# Nanobody variants against an LprI-like domain protein

The target is a lysozyme inhibitor LprI-like N-terminal domain-containing protein from unclassified Hydrogenophilales.

Target sequence: MNKAAFFIVVVMAAAGAHADPCTTQKNTIEINECGRLTLAKKDKELNVAFQRLLKSLSFQEEGDVTDYEKVRFALREAQRNWVKYRDSDCSGKLALAGTATMRGAIYNGCLIEHTEQRTGELNKWAEN

Starting nanobody, numbered sequentially along the chain: QVQLVESGGGSVQAGGSLRLSCAASGRTSDIYAMAWFRQAPGKERENVAVINLSIGFTYYAESVKGRFTISRDNAKNTVYLQMNSLKPEDTAVYYCAADEVTTVALSPASDYEYWGQGTQVTVSS

The two are predicted to dock like this:
Amino acid sequence: MNKAAFFIVVVMAAAGAHADPCTTQKNTIEINECGRLTLAKKDKELNVAFQRLLKSLSFQEEGDVTDYEKVRFALREAQRNWVKYRDSDCSGKLALAGTATMRGAIYNGCLIEHTEQRTGELNKWAEN
Amino acid sequence: QVQLVESGGGSVQAGGSLRLSCAASGRTSDIYAMAWFRQAPGKERENVAVINLSIGFTYYAESVKGRFTISRDNAKNTVYLQMNSLKPEDTAVYYCAADEVTTVALSPASDYEYWGQGTQVTVSS
């Protein structure tokens, strides 16, 4: 009696070290609410970064080569387009998840990740 | 470029209910968030509720959570604030606000570009 040993080599790619702060929740309702509240915190940080950037672009001296009103206008247009992009991209991720139990976590995780990335971009926007 | 008109304010006994409406007109296609603020005499404007018009998330100040509900009618560019179990401390001028880039979180009044004229809510004990 010889049992055929079937060896499955599972190559575990290291998932990014992005611990979902909501993984300790016990059910889908709590996971989704945690994600919504986490997004609210990240959106607050984004809005702070955006308003700080606008304020930094509000000083105009006579003779400046830069028209800061035009800069602020373009920045607001960019931010408006970015929020539409984030929401549409994450709606696609939600649709891809279909009826999966974790579709809400996927959706909220997408919104959070984009929001964190944009906050970082805005913090560095005027550097150079 | 965006006009906001509140309605539905008035006087009510404590424990009563009121429903505020805010109709948006003009260039409304770029409005991302609509909110209700209130200002009691001698106090700063307080954000009490926000609705994200894109993803539909809503947020409430702790002082109104469970009693107030923000909702929308996209067909009419209108948001509502249903105020239940009203208390004398809810007495304030209520303002509708809108912005093109403020996201889903409760935010200071300085983050909002468009404002209505306000509607008085008075709750008597």
């Amino acid at each position: 009696m010889n049992k055929a040993a079937f060896f499955i080599v599972v190559v575990m790619a290291a998932a990014g070290a992005h611990a979902d702060p909501c993984t300790t929740q016990k059910n889908t309702i709590e996971i989704n609410e945690c994600g919504r509240l986490t997004l609210a915190k990240k959106d607050k940080e984004l809005n702070v970064a955006f308003q700080r950037l606008l304020k930094s672009l509000s000083f105009q001296e006579e003779g400046d080569v830069t028209d800061y009103e035009k800069v602020r206008f373009a920045l607001r247009e960019a931010q408006r387009n970015w929020v539409k992009y984030r929401d549409s991209d994450c709606s696609g991720k939600l649709a891809l998840a279909g009826t999966a139990t974790m579709r809400g976590a996927i959706y909220n995780g997408c919104l959070i990740e984009h929001t964190e990335q944009r906050t970082g971009e805005l913090n560095k926007w005027a550097e150079n | 470029q965006v006009q906001l008109v509140e309605s539905g304010g008035g006087s009510v006994q404590a424990g009563g209910s009121l429903r505020l409406s805010c109709a948006a007109s003009g260039r409304t296609s770029d409005i991302y968030a609509m909110a209700w603020f209130r200002q009691a005499p001698g106090k700063e404007r307080e954000n009490v509720a926000v609705i994200n018009l894109s993803i539909g998330f809503t947020y409430y100040a702790e002082s109104v959570k469970g009693r107030f509900t923000i909702s929308r009618d996209n067909a009419k560019n209108t948001v509502y604030l249903q105020m239940n179990s009203l208390k004398p401390e809810d007495t304030a001028v209520y303002y509708c606000a809108a912005d093109e880039v403020t996201t889903v979180a409760l935010s200071p009044a300085s983050d909002y570009e468009y404002w209505g004229q306000g509607t008085q809510v008075t709750v008597s004990s």

All structures and effects on binding are computed from a predicted interface, and none is measured.

## The CDR3 edge near Asn47 and Gln51

Consider S107A+D111L. Relative to the starting design, predicted affinity is raised. Binder Asp111 only grazes target Asn47 and Gln51, whereas Leu111 packs against both. Binder Ser107 brushes target Asn47, and Ala107 makes no lasting contact. Elsewhere, binder Ile55 gains packing on target Tyr107, binder Thr102 on target Trp82, and the backbone of binder Ala105 forms a hydrogen bond to target Asp43. Leucine plausibly covers the two neutral amide side chains without the cost of desolvating a charge, although the mutations are not tested separately. This variant becomes the parent.

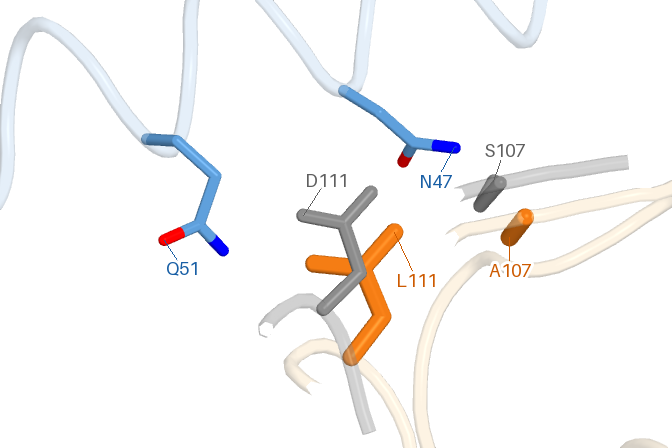
S107A+D111L near target Asn47 and Gln51, with old side chains in gray, new ones in orange and target residues in blue. These views use one predicted model apiece and draw its polar contacts as dashes; the text follows the consensus of the predictions, so the two can differ.

## The aromatic residues of CDR1 and CDR2

With F57L+V101G in place, predicted binding falls sharply. Binder Phe57 packs on target Arg36 and Leu39, but Leu57 hardly reaches Leu39. Binder Val101 rests on target Gln79, while Gly101 only skims Gln79, Arg80 and Val83. The nanobody shifts, and CDR3 picks up contacts with target Asp43, Asn47 and Val83. In exchange, binder Tyr32 and Tyr59 lose their hydrogen bonds to target Arg86 and the Arg36 backbone, and binder Ile55 leaves target Tyr107. Shrinking side chains in both loops probably removes support for the original pose. The parent is kept.

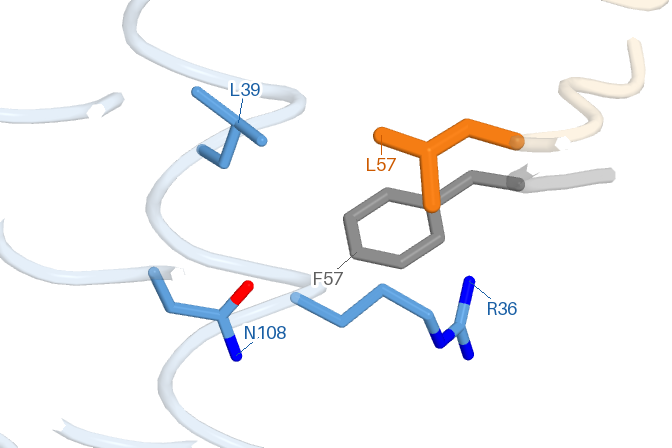
F57L beside target Arg36, Leu39 and Asn108.

With A105G+S110E, the binder is expected to hold the target far less firmly, and it cannot be placed with confidence. In the parent, binder Ala105 packs on target Ala40 and bonds to Asp43 through its backbone, while binder Ser110 has no stable contact. Glycine removes a methyl group and adds flexibility, and glutamate adds a charge, but the contacts do not explain so large a loss. The pair is not adopted.

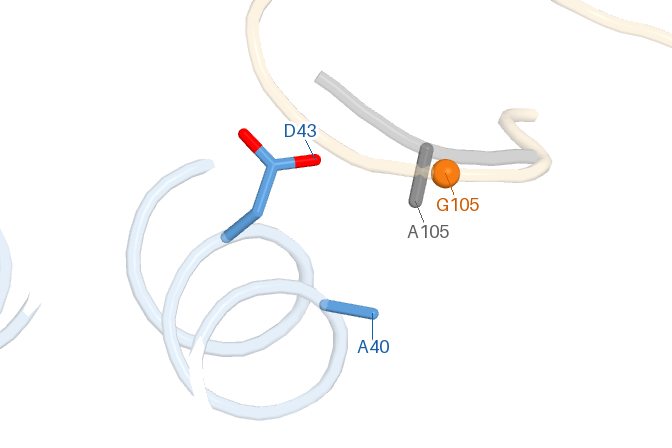
A105G laid onto the parent's pose, with target Ala40 and Asp43.

Consider F57L+E113D. Modelled affinity is greatly lowered relative to the parent, and no reliable pose emerges. Binder Glu113 has no regular partner on the target, so suspicion falls on binder Phe57. A branched leucine is a poor substitute for a flat ring lying against target Arg36 and Leu39, though an indirect effect of Asp113 on CDR3 remains possible. The parent is unchanged.

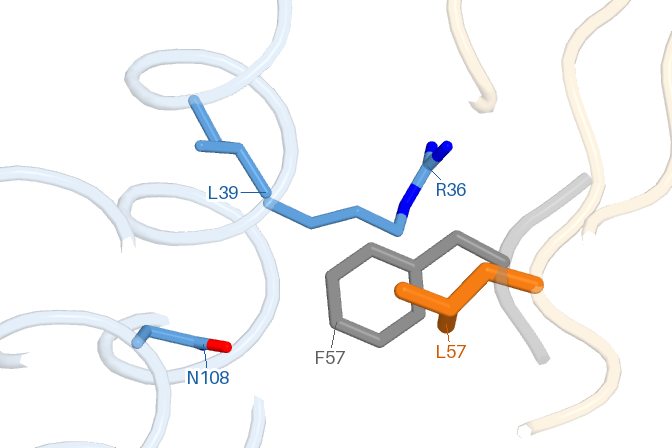
F57L superposed on the parent's pose, near target Arg36, Leu39 and Asn108.

With Y59S+E113L in place, computed binding drops steeply and the placement becomes uncertain. Binder Tyr59 packs on target Arg36 and Ala40 and hydrogen-bonds to the Arg36 backbone. Serine retains a hydroxyl but lacks the ring that provides both reach and packing surface. This is the likelier cause, since binder Glu113 makes no steady contact. Neither mutation is retained.

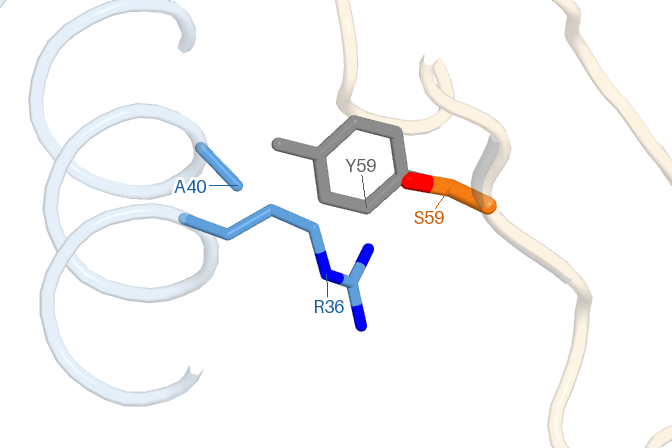
Y59S laid onto the parent's pose, with target Arg36 and Ala40.

With Y32M+F57N, the binder is predicted to grip the target much more weakly, without a well-defined pose. In the parent, binder Tyr32 packs on target Val83 and Asp87 and hydrogen-bonds to Arg86 and Asp87. Methionine offers nonpolar bulk but no hydroxyl, and asparagine at binder position 57 has little surface with which to cover target Arg36 and Leu39. Either change could account for the loss, and the parent stays.

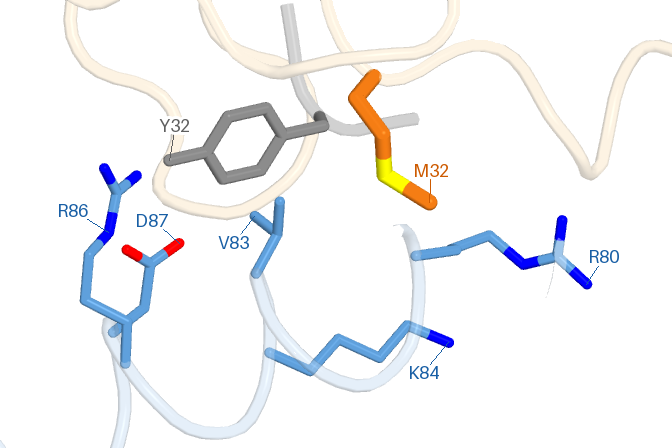
Y32M among target Arg80, Val83, Lys84, Arg86 and Asp87.

Consider Y59P+T103F. Predicted affinity falls far below the parent's, and the complex has no dependable arrangement. Proline removes the ring and hydroxyl that binder Tyr59 presents to target Arg36 and Ala40, and it may distort the strand. Binder Thr103 only lightly touches target Asp43, where a bulky phenylalanine could crowd the carboxylate. The two effects cannot be separated, and both mutations are dropped.

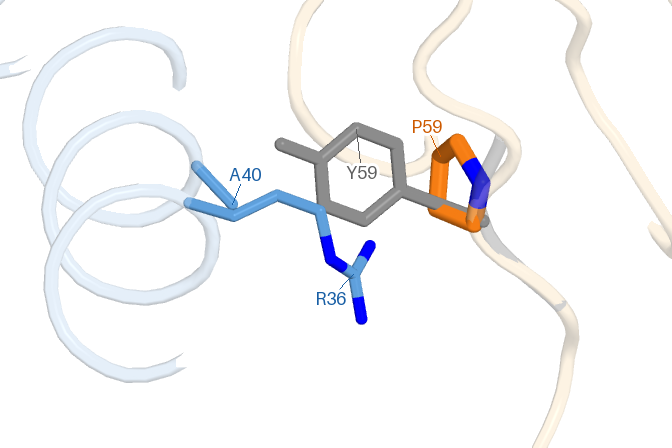
Y59P superposed on the parent's pose, beside target Arg36 and Ala40.

With F57L+V101N in place, modelled binding declines severely, and no pose is convincing. Binder position 57 again loses the ring that meets target Arg36 and Leu39, while a polar amide replaces the nonpolar binder Val101 against target Gln79. Leu57 has now fared badly with three different partner mutations, which strengthens the inference that the ring matters. The parent is retained.

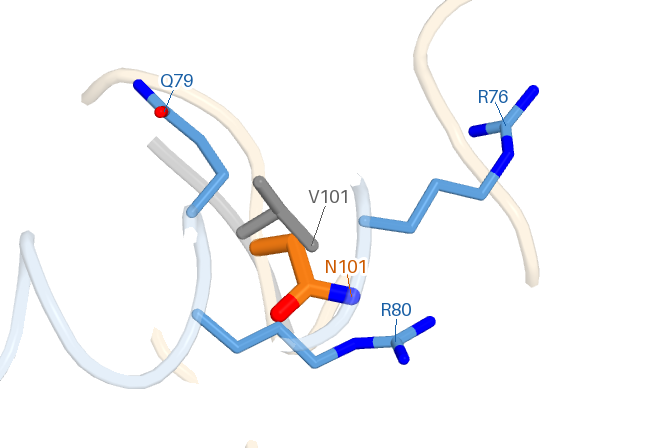
V101N laid onto the parent's pose, near target Arg76, Gln79 and Arg80.

## The surface around Tyr107 and Asn108, and the centre of CDR3

With F57Y+S110E, the binder is expected to hold the target more firmly. Binder Tyr57 preserves the packing on target Arg36 and Leu39, extends it to Tyr107 and Asn108, and hydrogen-bonds to Asn108. Binder Glu110, like the serine before it, has no persistent contact. Binder Val101 also gains packing on target Phe50, while binder Tyr32 loses its packing on target Asp87. Keeping the ring while adding a hydroxyl within reach of an amide is the most plausible source of the gain, although no variant isolates it. Both mutations pass into the new parent.

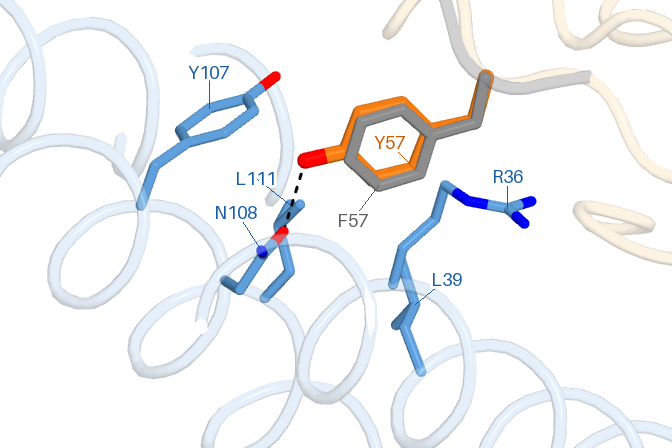
F57Y with target Arg36, Leu39, Tyr107, Asn108 and Leu111.

Consider I55D+Y57R. Against the new parent, computed affinity is much reduced, and the binder's position is unresolved. Binder Ile55 packs on target Asp87, Tyr107 and Leu111, so aspartate would put a negative charge beside another carboxylate and on a largely hydrophobic patch. Arginine in place of binder Tyr57 gives up the ring and would bring a positive charge near target Arg36. Both changes look chemically mismatched, and neither is kept.

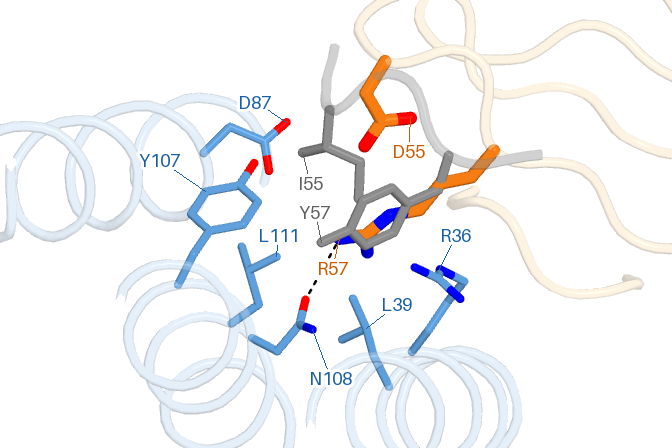
I55D+Y57R with target Arg36, Leu39, Asp87, Tyr107, Asn108 and Leu111.

With Y57D+T102I in place, predicted binding falls a long way, with no trustworthy pose. Aspartate might seem a good partner for target Arg36, but it cannot reproduce the broad packing of binder Tyr57. Binder Thr102 packs on target Leu46, Gln79 and Val83 and hydrogen-bonds to Asn47. Isoleucine keeps the branched shape but adds bulk and lacks the hydroxyl, which may add to the loss. The parent carries on.

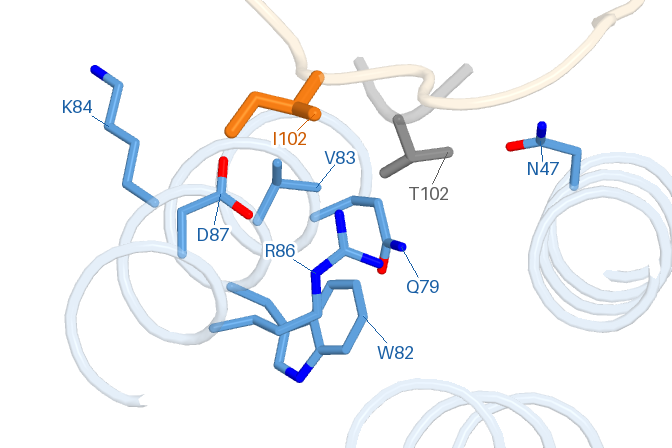
T102I near target Asn47, Gln79, Trp82 and Val83.

With Y59Q+T102K, the binder is modelled as holding the target far more loosely, and its placement is unreliable. Glutamine can form hydrogen bonds but lacks the flat face that binder Tyr59 lays on target Arg36 and Ala40. Lysine would push a long, charged side chain into the space that binder Thr102 fills between target Leu46, Gln79 and Val83. Either may be disruptive, and the variant is set aside.

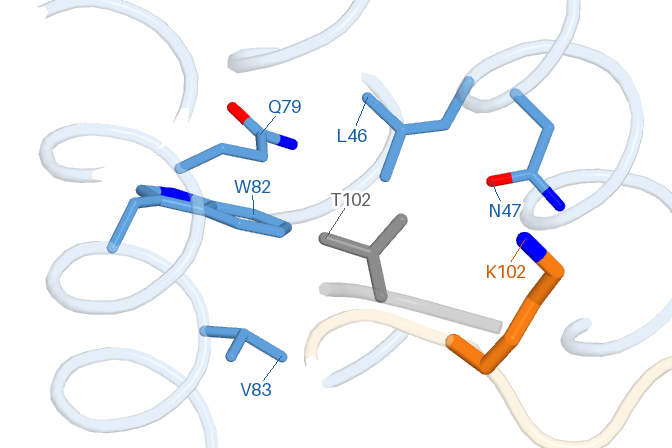
T102K laid onto the parent's pose, among target Leu46, Asn47, Gln79, Trp82 and Val83.

Consider D30T+Y57D. Expected affinity is markedly lower than the parent's, and no clear binding mode is found. Binder Asp30 forms salt bridges with target Arg80 and Lys84 in the starting design but has no steady contact in the current parent. The loss therefore points more to binder position 57, where aspartate is too short to span target Arg36, Leu39, Tyr107 and Asn108. The parent is again kept.

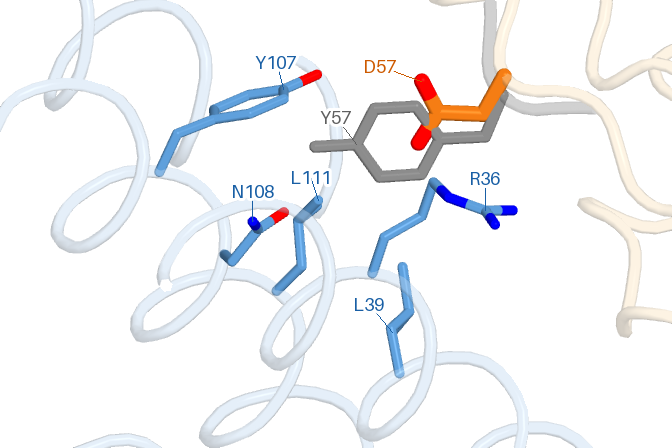
Y57D superposed on the parent's pose, with target Arg36, Leu39, Tyr107 and Asn108.

## CDR3 near Arg80 and Asp43

With V101L+A105G in place, predicted binding rises. Binder Val101 packs on target Phe50 and Gln79, whereas the longer Leu101 lies against Arg76 and Arg80, probably using the nonpolar stems of their side chains. Binder Gly105 gives up the packing on target Ala40 but preserves the backbone hydrogen bond to Asp43. A105G and S110E fared poorly together in an earlier parent, yet both are present here, so their effect appears to depend on the surrounding sequence. This variant becomes the parent.

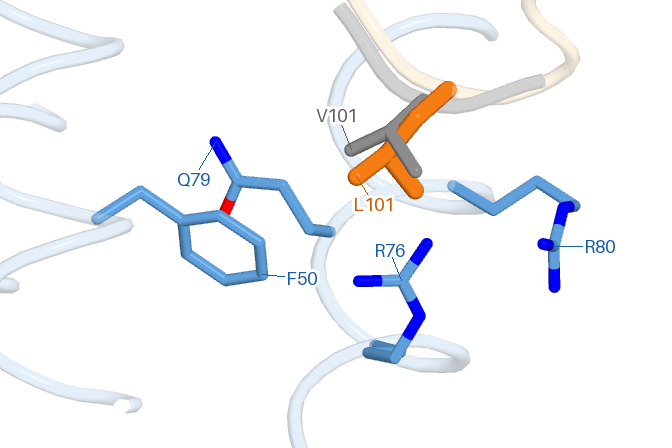
V101L with target Phe50, Arg76, Gln79 and Arg80.

With E100K+G105A, the binder is computed to hold the target much less firmly. The backbone of binder Glu100 hydrogen-bonds to target Arg80, but Lys100 makes only glancing contact. Binder Ala105 recovers packing on target Ala40 without the hydrogen bond to Asp43, and binder Ile55 loses contact with target Leu111. Since earlier parents accommodate Ala105, the charge reversal beside an arginine is the likelier cause, though it is not tested alone. The parent stands.

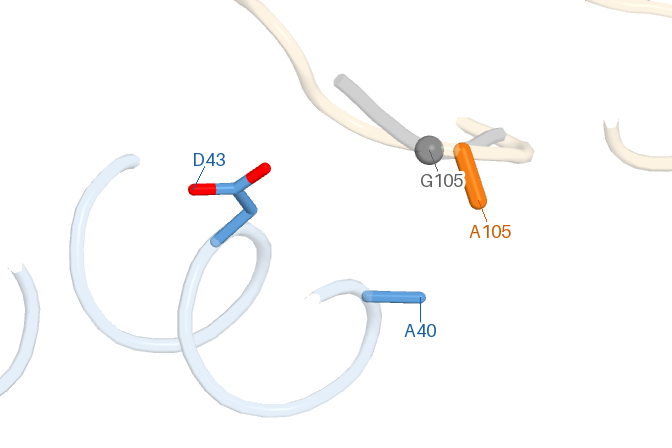
G105A beside target Ala40 and Asp43.

## CDR2 near Asn108 and Asp87

Consider Y57Q+L101M. Predicted affinity is sharply lowered, and the model settles on no secure pose. Glutamine could in principle bond to target Asn108, but it lacks the ring with which binder Tyr57 also covers Arg36, Leu39 and Tyr107. Methionine is a milder change from binder Leu101 and might still lie along target Arg76 and Arg80, so its share of the loss is unclear. Neither mutation goes forward.

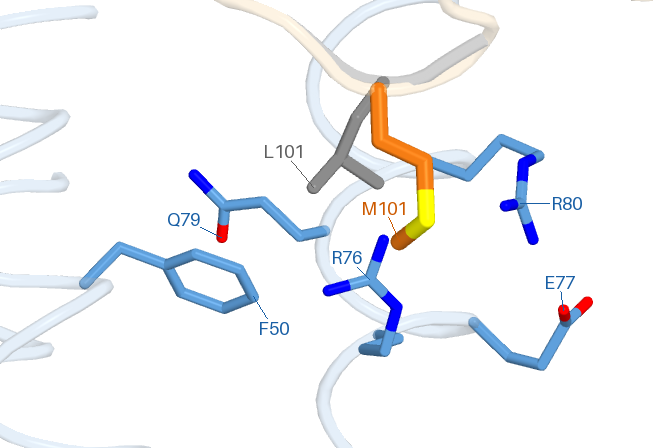
L101M laid onto the parent's pose, near target Phe50, Arg76, Gln79 and Arg80.

With S54G+I55G in place, modelled binding falls heavily and the pose is in doubt. Binder Ser54 hydrogen-bonds to target Asp87, and binder Ile55 packs on Asp87, Tyr107 and Leu111. Adjacent glycines remove both side chains and probably loosen the CDR2 turn as well. The parent is retained.

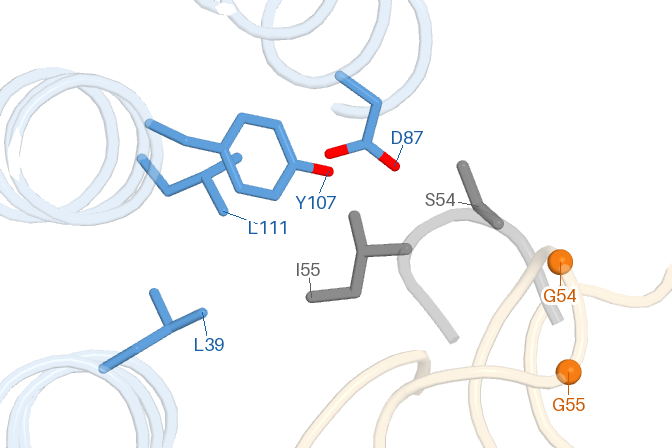
S54G+I55G superposed on the parent's pose, with target Leu39, Asp87, Tyr107 and Leu111.

## The complete interface

The best design overall carries F57Y+V101L+A105G+S107A+S110E+D111L. Its interface is modelled with confidence, and its predicted binding is far better than that of the starting nanobody.

Final sequence: QVQLVESGGGSVQAGGSLRLSCAASGRTSDIYAMAWFRQAPGKERENVAVINLSIGYTYYAESVKGRFTISRDNAKNTVYLQMNSLKPEDTAVYYCAADELTTVGLAPAELYEYWGQGTQVTVSS

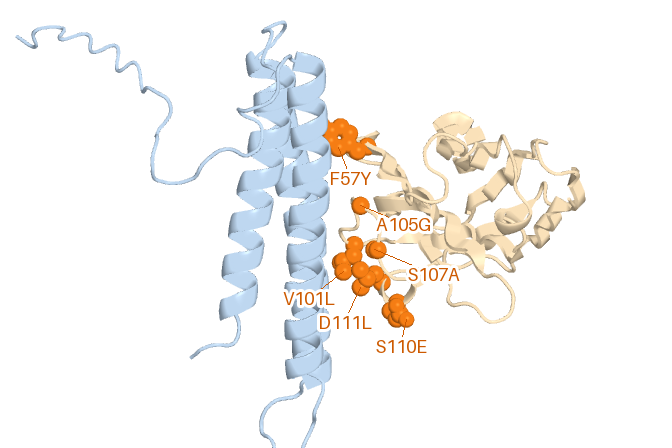
The final complex, with the target in pale blue, the binder in pale orange and side chains that differ from the start as orange spheres.

On this helical surface, the predictions favor aromatic side chains that both pack and hydrogen-bond. Binder Tyr57 spans target Arg36, Leu39, Tyr107 and Asn108, and binder Tyr59 covers target Arg36 and Ala40, with the backbone of binder Thr58 also bonding to Arg36. Binder Tyr32 engages target Val83, Arg86 and Asp87. Nearby, the models favor a small hydroxyl at binder position 54 for target Asp87, and a branched hydrophobic residue at 55 for target Tyr107 and Leu111.

In CDR3, the favored design has Leu101 against target Arg76 and Arg80, Leu111 against target Asn47 and Gln51, and a compact Thr102 that bonds to target Asn47 while packing on Gln79 and Val83. Its backbone matters too, meeting target Arg80 at binder Glu100 and target Asp43 at binder Val104 and Gly105. Val104 also packs on target Leu39 and Asp43.

The predictions disfavor nonaromatic residues at binder positions 32, 57 and 59, glycines at 54 and 55, a negative charge at 55, a positive charge at 100, and larger side chains at 102. Because every variant combines two mutations, these preferences are inferences, best supported at positions 57 and 59, where several different replacements point the same way.